Scientist: The target is a histidine kinase from Enterobacterales, possibly just one domain of it: MSSHIPDDLPVLFAPPLWIEQILHNIVHNAVQAQDDNAAGTAWINLAAQTSDNGISITITDGGPGLSELALQQVFMPFFTTRAAGIGLGMALTETLIQRLNGSINVCNIAGLGGASFTLWLPVHPQEE

The starting design is a 94-residue minibinder: SLHPVRLRLIRLGDGTFDARIYFDRDASNEAYLEALDEIADEAYQKMEALAELLQEAEEAGDEEAAEELRRKIRRVMQRALDRMVDELDEADRQ

A model of the two together, with the target as the first chain:
Amino acid sequence: MSSHIPDDLPVLFAPPLWIEQILHNIVHNAVQAQDDNAAGTAWINLAAQTSDNGISITITDGGPGLSELALQQVFMPFFTTRAAGIGLGMALTETLIQRLNGSINVCNIAGLGGASFTLWLPVHPQEE
Amino acid sequence: SLHPVRLRLIRLGDGTFDARIYFDRDASNEAYLEALDEIADEAYQKMEALAELLQEAEEAGDEEAAEELRRKIRRVMQRALDRMVDELDEADRQ
Repeated sequence: MSSHIPDDLPVLFAPPLWIEQILHNIVHNAVQAQDDNAAGTAWINLAAQTSDNGISITITDGGPGLSELALQQVFMPFFTTRAAGIGLGMALTETLIQRLNGSINVCNIAGLGGASFTLWLPVHPQEE
Repeated sequence: SLHPVRLRLIRLGDGTFDARIYFDRDASNEAYLEALDEIADEAYQKMEALAELLQEAEEAGDEEAAEELRRKIRRVMQRALDRMVDELDEADRQ
């Protein structure tokens, strides 16, 4: 696993537990995607950077990537529900990000097959 | 409430990773995790029942019933998400 978090990132003004839940849910999703890919070498890459008076965070995994349906529905409640878990984590993640006036999206990475989640959060969230 | 947040990645001893954010306050109360699980389970049970009815309506070609059931499912999901946010806000204040 690798990471790149610059020392000069701006400080986010947000509820701390919201940020923790957002990152936990995305990382947990990346870990679980690779548990089903037992033959491969597991990896996660996390990169953060300043973007548009905010922080952009990209989390990429070495898993099989998402099907076309999953790319469209990964943020829907209860999509990809596992027997032991209830699948609201990514829906909650999107909800928290939206309430911080940010954005999140997902794509598959070319040539590697893994998924890449990119979120953006403004330094000062605005209520709508 | 809004606080300054600094991002940090923490490597666990078993080769897995956890992303942690360090704060100015000691907020290690994890009772909210059980509350989140209860909210999700309750919503899942309601959604599962409505999804069965939706499938029956779709198979019968009853589009009016199907659309109403889709709206009910969306409301169940949104209410669960709103309750989860409330739990996070409550936990964050403690």

What does the site look like?

Colleague: It is largely hydrophobic. The binder's second helix lays Leu81, Met84, Val85 and Leu88 across a patch that includes target Trp18, Leu88, Leu92 and Leu96. Binder Asp82 forms a salt bridge with target Arg99, and binder Asp89 hydrogen-bonds to target Trp18. Both binder helices meet the target loop around Phe78, while the binder's strands lie against target Ile19 and Leu23. All structures and binding effects here are inferred by computation, not observed.

Scientist: If we make M84I in the binder, do we lose affinity?

Colleague: Yes, predicted affinity falls sharply. Met84 rests against target Leu88 and Leu92, whereas the mutant cannot be placed reliably on the target. Isoleucine is shorter and branches near the backbone, so it may fit poorly where flexible methionine reaches between two leucines.

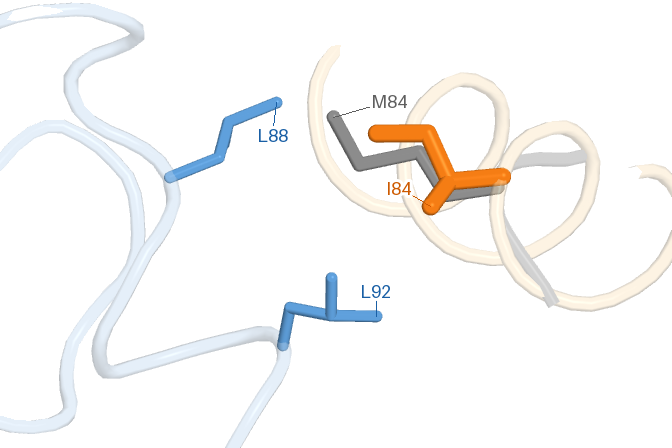
M84I beside target Leu88 and Leu92, with the old side chain gray, the new one orange and target residues blue. Here and below, any dashes link polar atoms that lie close in one sampled model; only those that persist from model to model count as bonds in the text.

Scientist: Would the A40G mutant bind more weakly than the parent sequence, or more strongly?

Colleague: Probably neither; the predictions are roughly equal. In the first helix, alanine and glycine alike only graze target Phe78, Ile86 and Leu88, so the methyl group seems to add little. Ala40 stays.

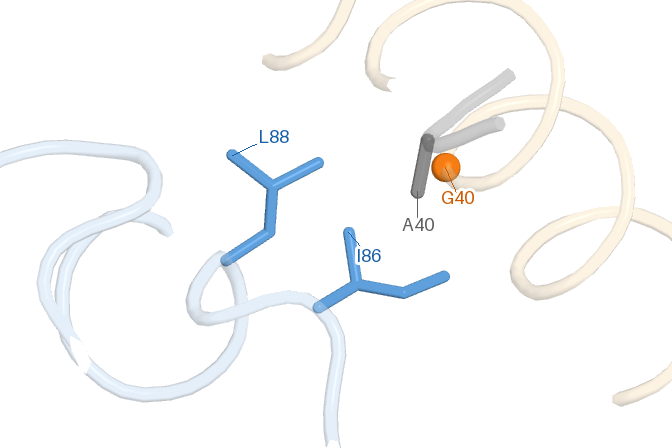
A40G with target Ile86 and Leu88.

Scientist: Does V85I weaken binding?

Colleague: No, it is predicted to strengthen it. Val85 touches target Trp18 and Arg99; isoleucine keeps both and also reaches target Leu92 and Leu96. Its extra carbon plausibly fills spare room in the hydrophobic patch. This mutant becomes the parent sequence.

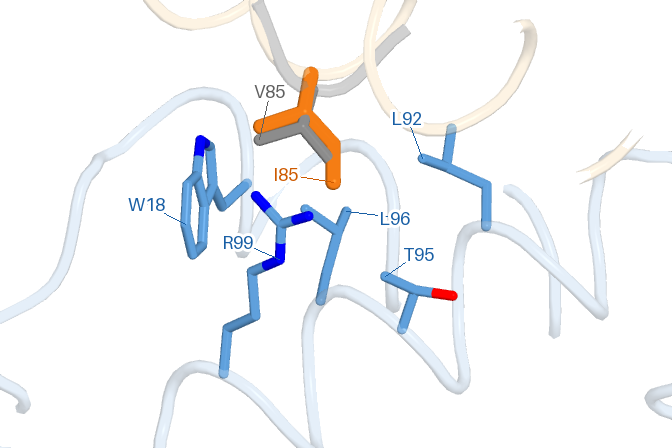
V85I among target Trp18, Leu92, Thr95, Leu96 and Arg99.

Scientist: If we make L88F, do we lose affinity?

Colleague: Yes, the computed loss is large. Binder Leu88 nestles against target Trp18, Gln21 and Leu96, and with phenylalanine no dependable bound arrangement emerges. The rigid ring is probably too bulky for that space.

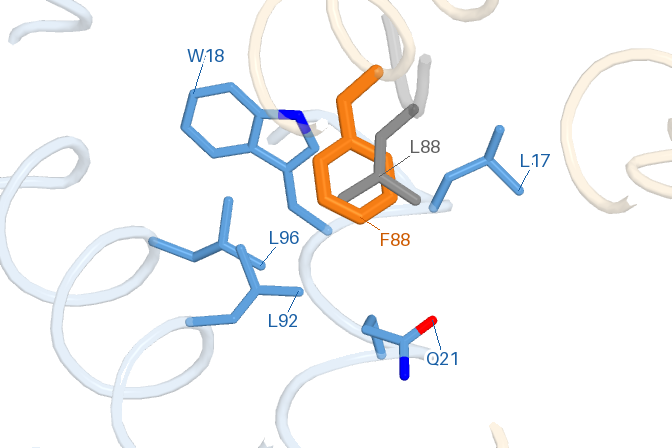
L88F with target Leu17, Trp18, Gln21, Leu92 and Leu96.

Scientist: Would H3Q bind more weakly than the parent sequence, or more strongly?

Colleague: About equally, by prediction. In this parent sequence, loop residue His3 has no lasting contact. Gln3 lies against target Pro16 and makes a backbone hydrogen bond with target Ala14, which needs no particular side chain. Nearby binder residues gain contacts, while binder Asp89 loses its packing against target Trp18. His3 stays.

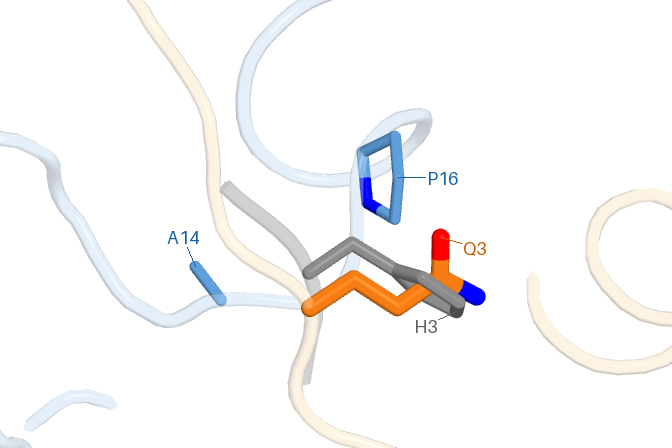
H3Q with target Ala14 and Pro16.

Scientist: Does D92F weaken binding?

Colleague: Yes, severely, according to the prediction. Asp92, near the end of the second helix, touches target Leu17 and hydrogen-bonds to its backbone. Phenylalanine contacts target Pro16 and Leu17 but cannot make that bond. Elsewhere, binder Ala40 gains target Ile86 and binder Ala43 loses target Phe78. A large nonpolar ring may be ill suited beside exposed polar backbone.

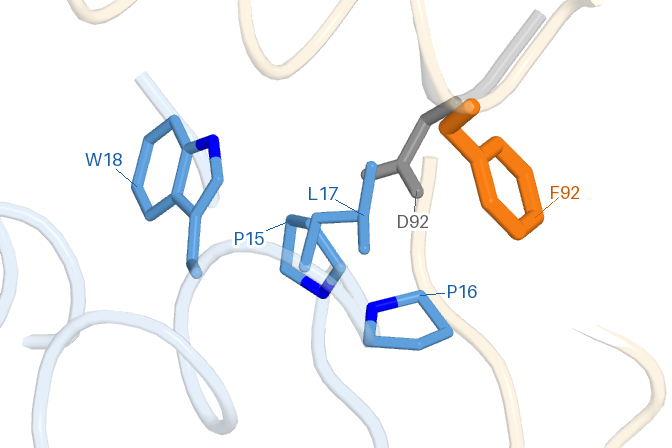
D92F with target Pro15, Pro16, Leu17 and Trp18.

Scientist: If we make Y44I, do we lose affinity?

Colleague: No, modelled affinity is kept. Tyr44, in the first helix, leans on target Phe78, while isoleucine meets target Gly87 and Leu88 instead. Binder Ala43 also loses target Phe78. One set of contacts may simply replace another, and Tyr44 is retained.

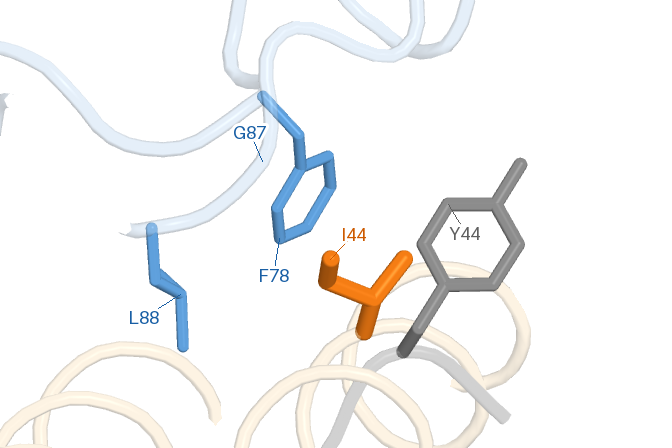
Y44I with target Phe78, Gly87 and Leu88.

Scientist: With Ile85 now present, would M84I bind more weakly than the parent sequence, or more strongly?

Colleague: More weakly, the prediction says. Ile84 holds on to target Leu92 but loses target Leu88. The binder shifts, and its own Leu88 comes away from target Leu96. That supports the idea that methionine's reach matters here.

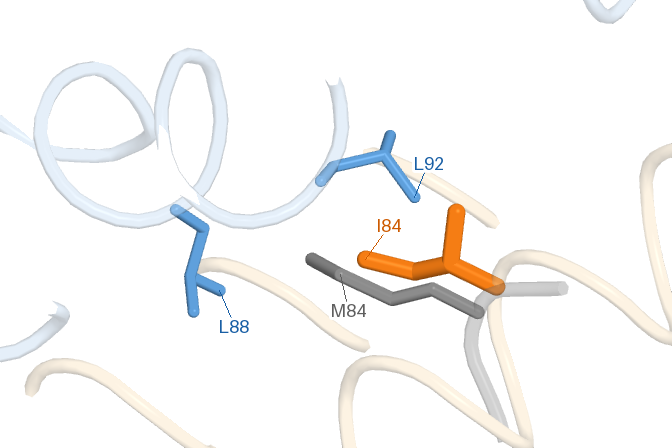
M84I with target Leu88 and Leu92.

Scientist: Does F17L weaken binding?

Colleague: No, predicted binding looks unaffected. Phe17, on the second strand, has no consistent partner in this parent sequence. Leucine touches target Met1, but a chain end is often mobile and may offer little grip. Phe17 stays.

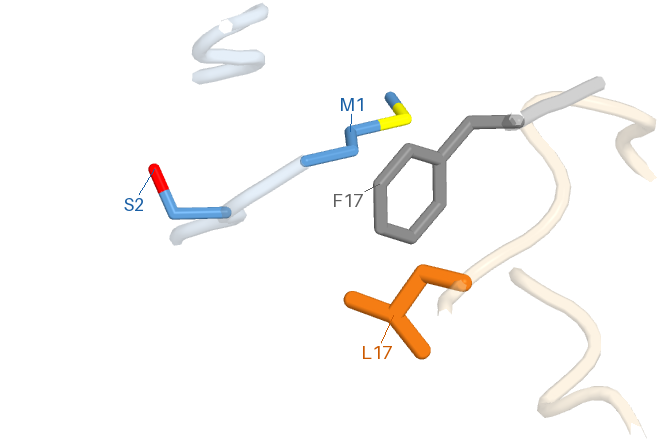
F17L near target Met1 and Ser2, with the old binder laid onto the new pose.

Scientist: If we make Y44V, do we lose affinity?

Colleague: No, affinity is expected to hold. Valine gives up tyrosine's contact with target Phe78 and merely brushes target Leu88; binder Ala43 loses target Phe78 too. Together with Y44I, this suggests the ring is dispensable, though neither substitution is adopted.

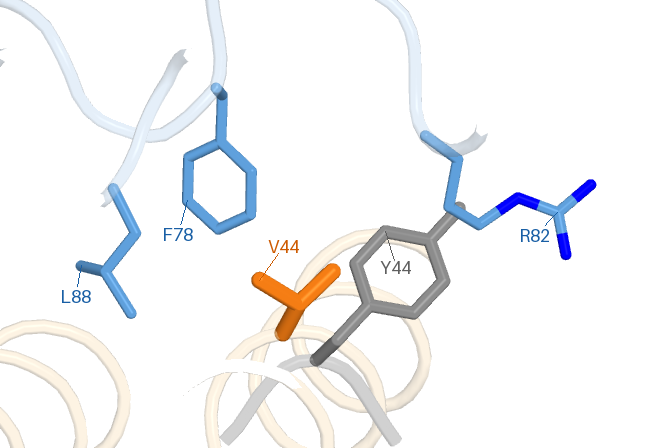
Y44V with target Phe78, Arg82 and Leu88.

Scientist: Would M77A bind more weakly than the parent sequence, or more strongly?

Colleague: More strongly, by prediction. Alanine at this second-helix position still touches target Pro77 and Phe78, as methionine does. Binder Ile73 now meets target Phe78 while binder Tyr44 leaves it, and binder Ala40 gains target Ile86. The smaller side chain may let the target loop settle closer, and alanine also favors helices. The parent sequence now carries M77A/V85I.

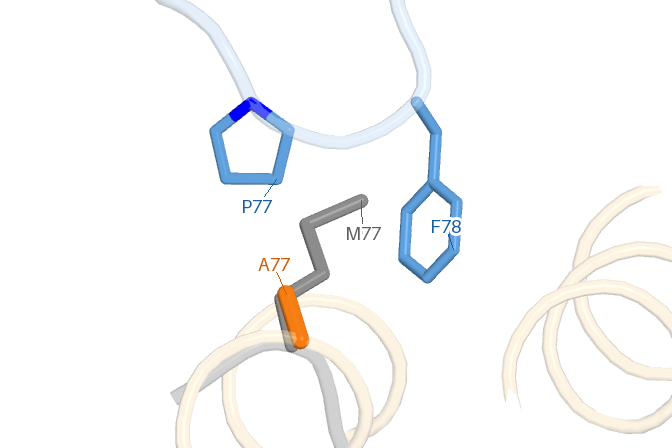
M77A with target Pro77 and Phe78.

Scientist: On that background, does H3Q weaken binding?

Colleague: No, computed binding is again about the same. Where His3 has no stable contact, Gln3 makes the backbone hydrogen bond to target Ala14 and touches target Pro16. Contacts along the binder's strands rearrange without evident benefit, so histidine remains.

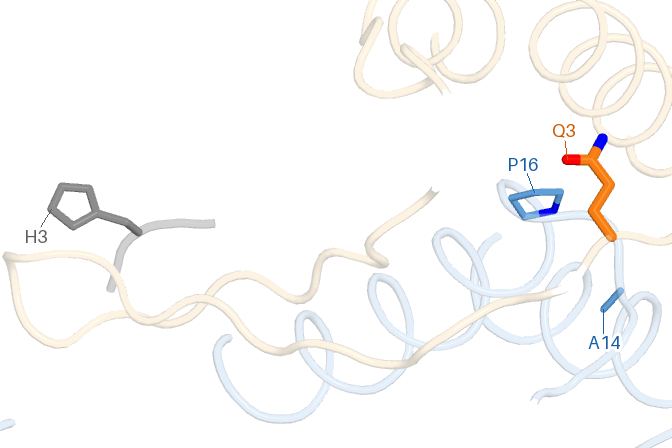
H3Q near target Ala14 and Pro16, with the old binder superimposed on the new pose.

Scientist: If we make R8K, do we lose affinity?

Colleague: No, predicted affinity is preserved. Arg8, on the first strand, lies against target Glu20 and forms a salt bridge with it. Lysine keeps the charge but has no persistent contact. The bridge seems to be worth little, perhaps because water competes for both charges. Arg8 stays.

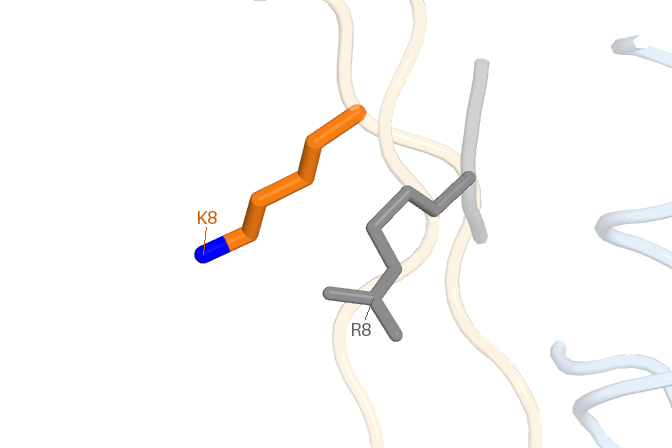
R8K, with the old binder laid onto the new pose and no target residue near enough to draw.

Scientist: Would L2N bind more weakly than the parent sequence, or more strongly?

Colleague: Probably neither; they are modelled as roughly equal. Leu2 touches target Ala42, whereas asparagine contacts target Phe13 and Ala14 and hydrogen-bonds to the Phe13 backbone. This terminal loop may be too flexible for either arrangement to matter much. Leu2 is kept.

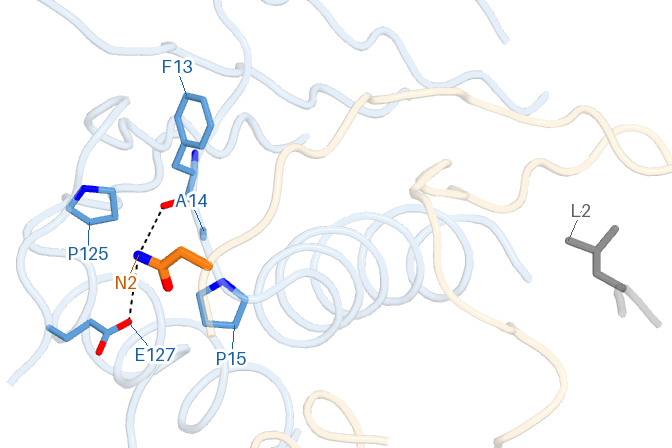
L2N near target Phe13, Ala14, Pro15, Pro125 and Glu127, with the old binder overlaid on the new pose.

Scientist: Does D92Q weaken binding?

Colleague: No, binding looks unchanged in the prediction. Here Asp92 touches target Leu17 without the hydrogen bond. Glutamine restores that bond and adds target Pro15, with no clear gain. So losing the bond probably cannot explain D92F alone; the ring's bulk or lack of polarity may matter more. Asp92 stays.

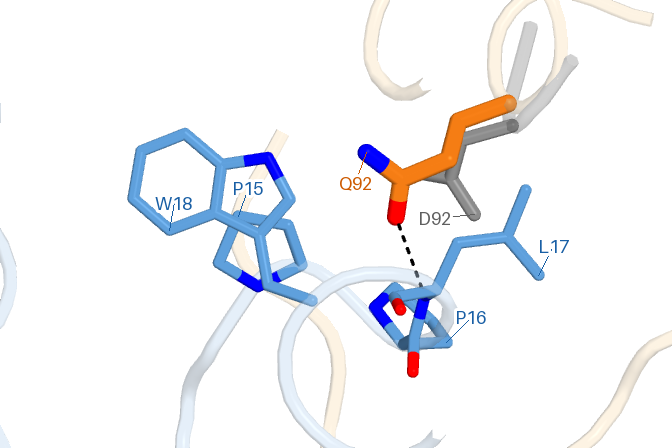
D92Q with target Pro15, Pro16, Leu17 and Trp18.

Scientist: If we make A43P, do we lose affinity?

Colleague: Yes, predicted affinity falls. Ala43 sits against target Phe78, which proline hardly reaches, although binder Tyr44 regains that contact. Proline lacks the backbone amide hydrogen a helix needs, so it probably distorts the first helix.

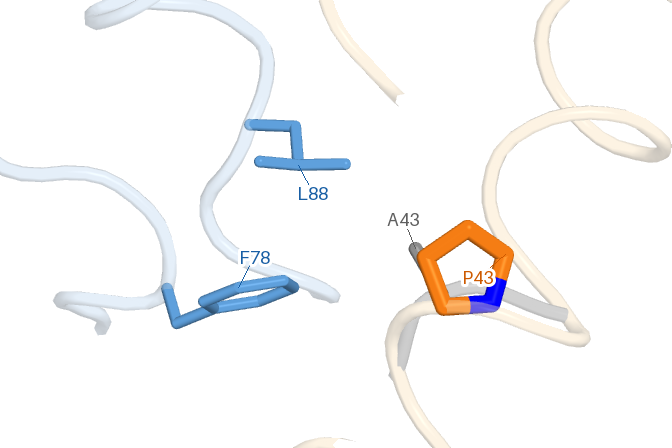
A43P with target Phe78 and Leu88.

Scientist: Would F23G bind more weakly than the parent sequence, or more strongly?

Colleague: Weaker binding is expected. Neither residue at this second-strand position holds a contact with the target, so direct contacts don't explain it. Elsewhere, binder Ile21, Ala40 and Ala43 lose target Leu46, Ile86 and Phe78 respectively, while binder Tyr44 and Met47 gain target Leu88. Phenylalanine may support the binder's fold, which flexible glycine would loosen.

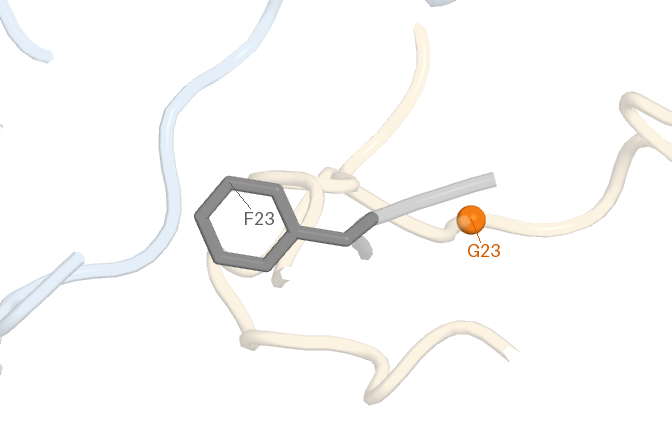
F23G, with the old binder superimposed on the new pose and no target residue close enough to show.

Scientist: Does D14L weaken binding?

Colleague: No, computed binding hardly moves. Neither side chain in this binder loop engages the target steadily, and the contact changes at binder Leu2, Pro4, Leu7 and Ile21 appear to make no net difference. Asp14 remains.

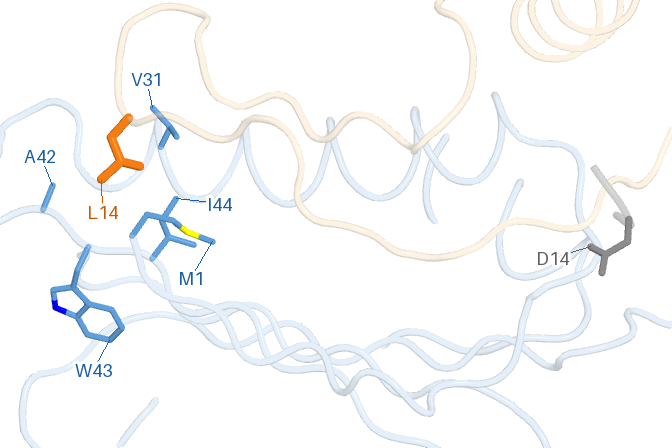
D14L with target Met1, Val31, Ala42, Trp43 and Ile44, the old binder laid onto the new pose.

Scientist: If we make R6N, do we lose affinity?

Colleague: No, it is predicted to stay about level. Arg6, on the first strand, only skims target His24, and asparagine finds no regular partner, so there seems little to lose. Arg6 stays.

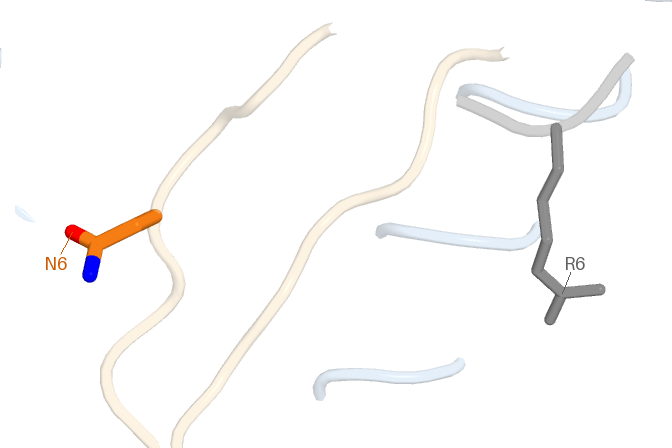
R6N, with the old binder overlaid on the new pose and no target residue within drawing range.

Scientist: Which design is best overall?

Colleague: The M77A/V85I mutant, which has a confidently modelled interface and is predicted to bind far better than the starting design: SLHPVRLRLIRLGDGTFDARIYFDRDASNEAYLEALDEIADEAYQKMEALAELLQEAEEAGDEEAAEELRRKIRRVAQRALDRMIDELDEADRQ

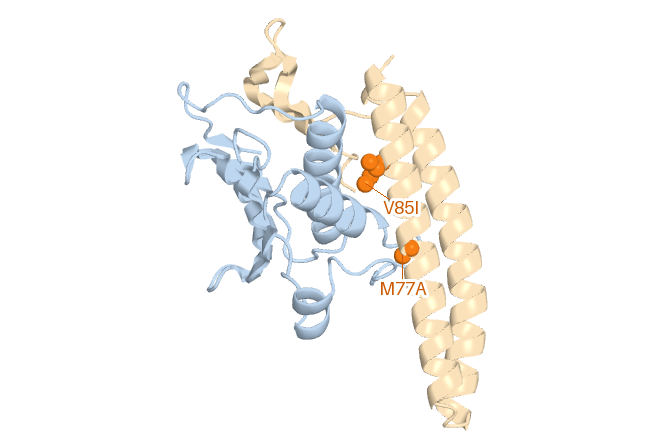
The whole final complex, with the target pale blue, the binder pale orange and the M77A/V85I side chains as orange spheres.

Scientist: What does this target want from a binder?

Colleague: The predictions favor a helix whose hydrophobic side chains closely fit the patch around target Trp18, Leu88, Leu92 and Leu96. On the binder, that means flexible methionine at 84, isoleucine rather than valine at 85, and leucine at 88. Binder Leu81, Asp82 and Asp89 also contact this face, though no substitution tests them. Against target Pro77 and Phe78, a small alanine is favored at binder position 77, with alanine at 43 alongside. Beside target Leu17, binder position 92 suits a polar aspartate or glutamine.

Binder positions 2, 3, 6, 8, 14, 17, 40 and 44 tolerate the substitutions tried, without clear gain even where new contacts appear. The predictions argue against branched isoleucine at 84, bulky phenylalanine at 88 or 92, and substitutions likely to unsettle the binder's fold, such as proline at 43 or glycine at 23.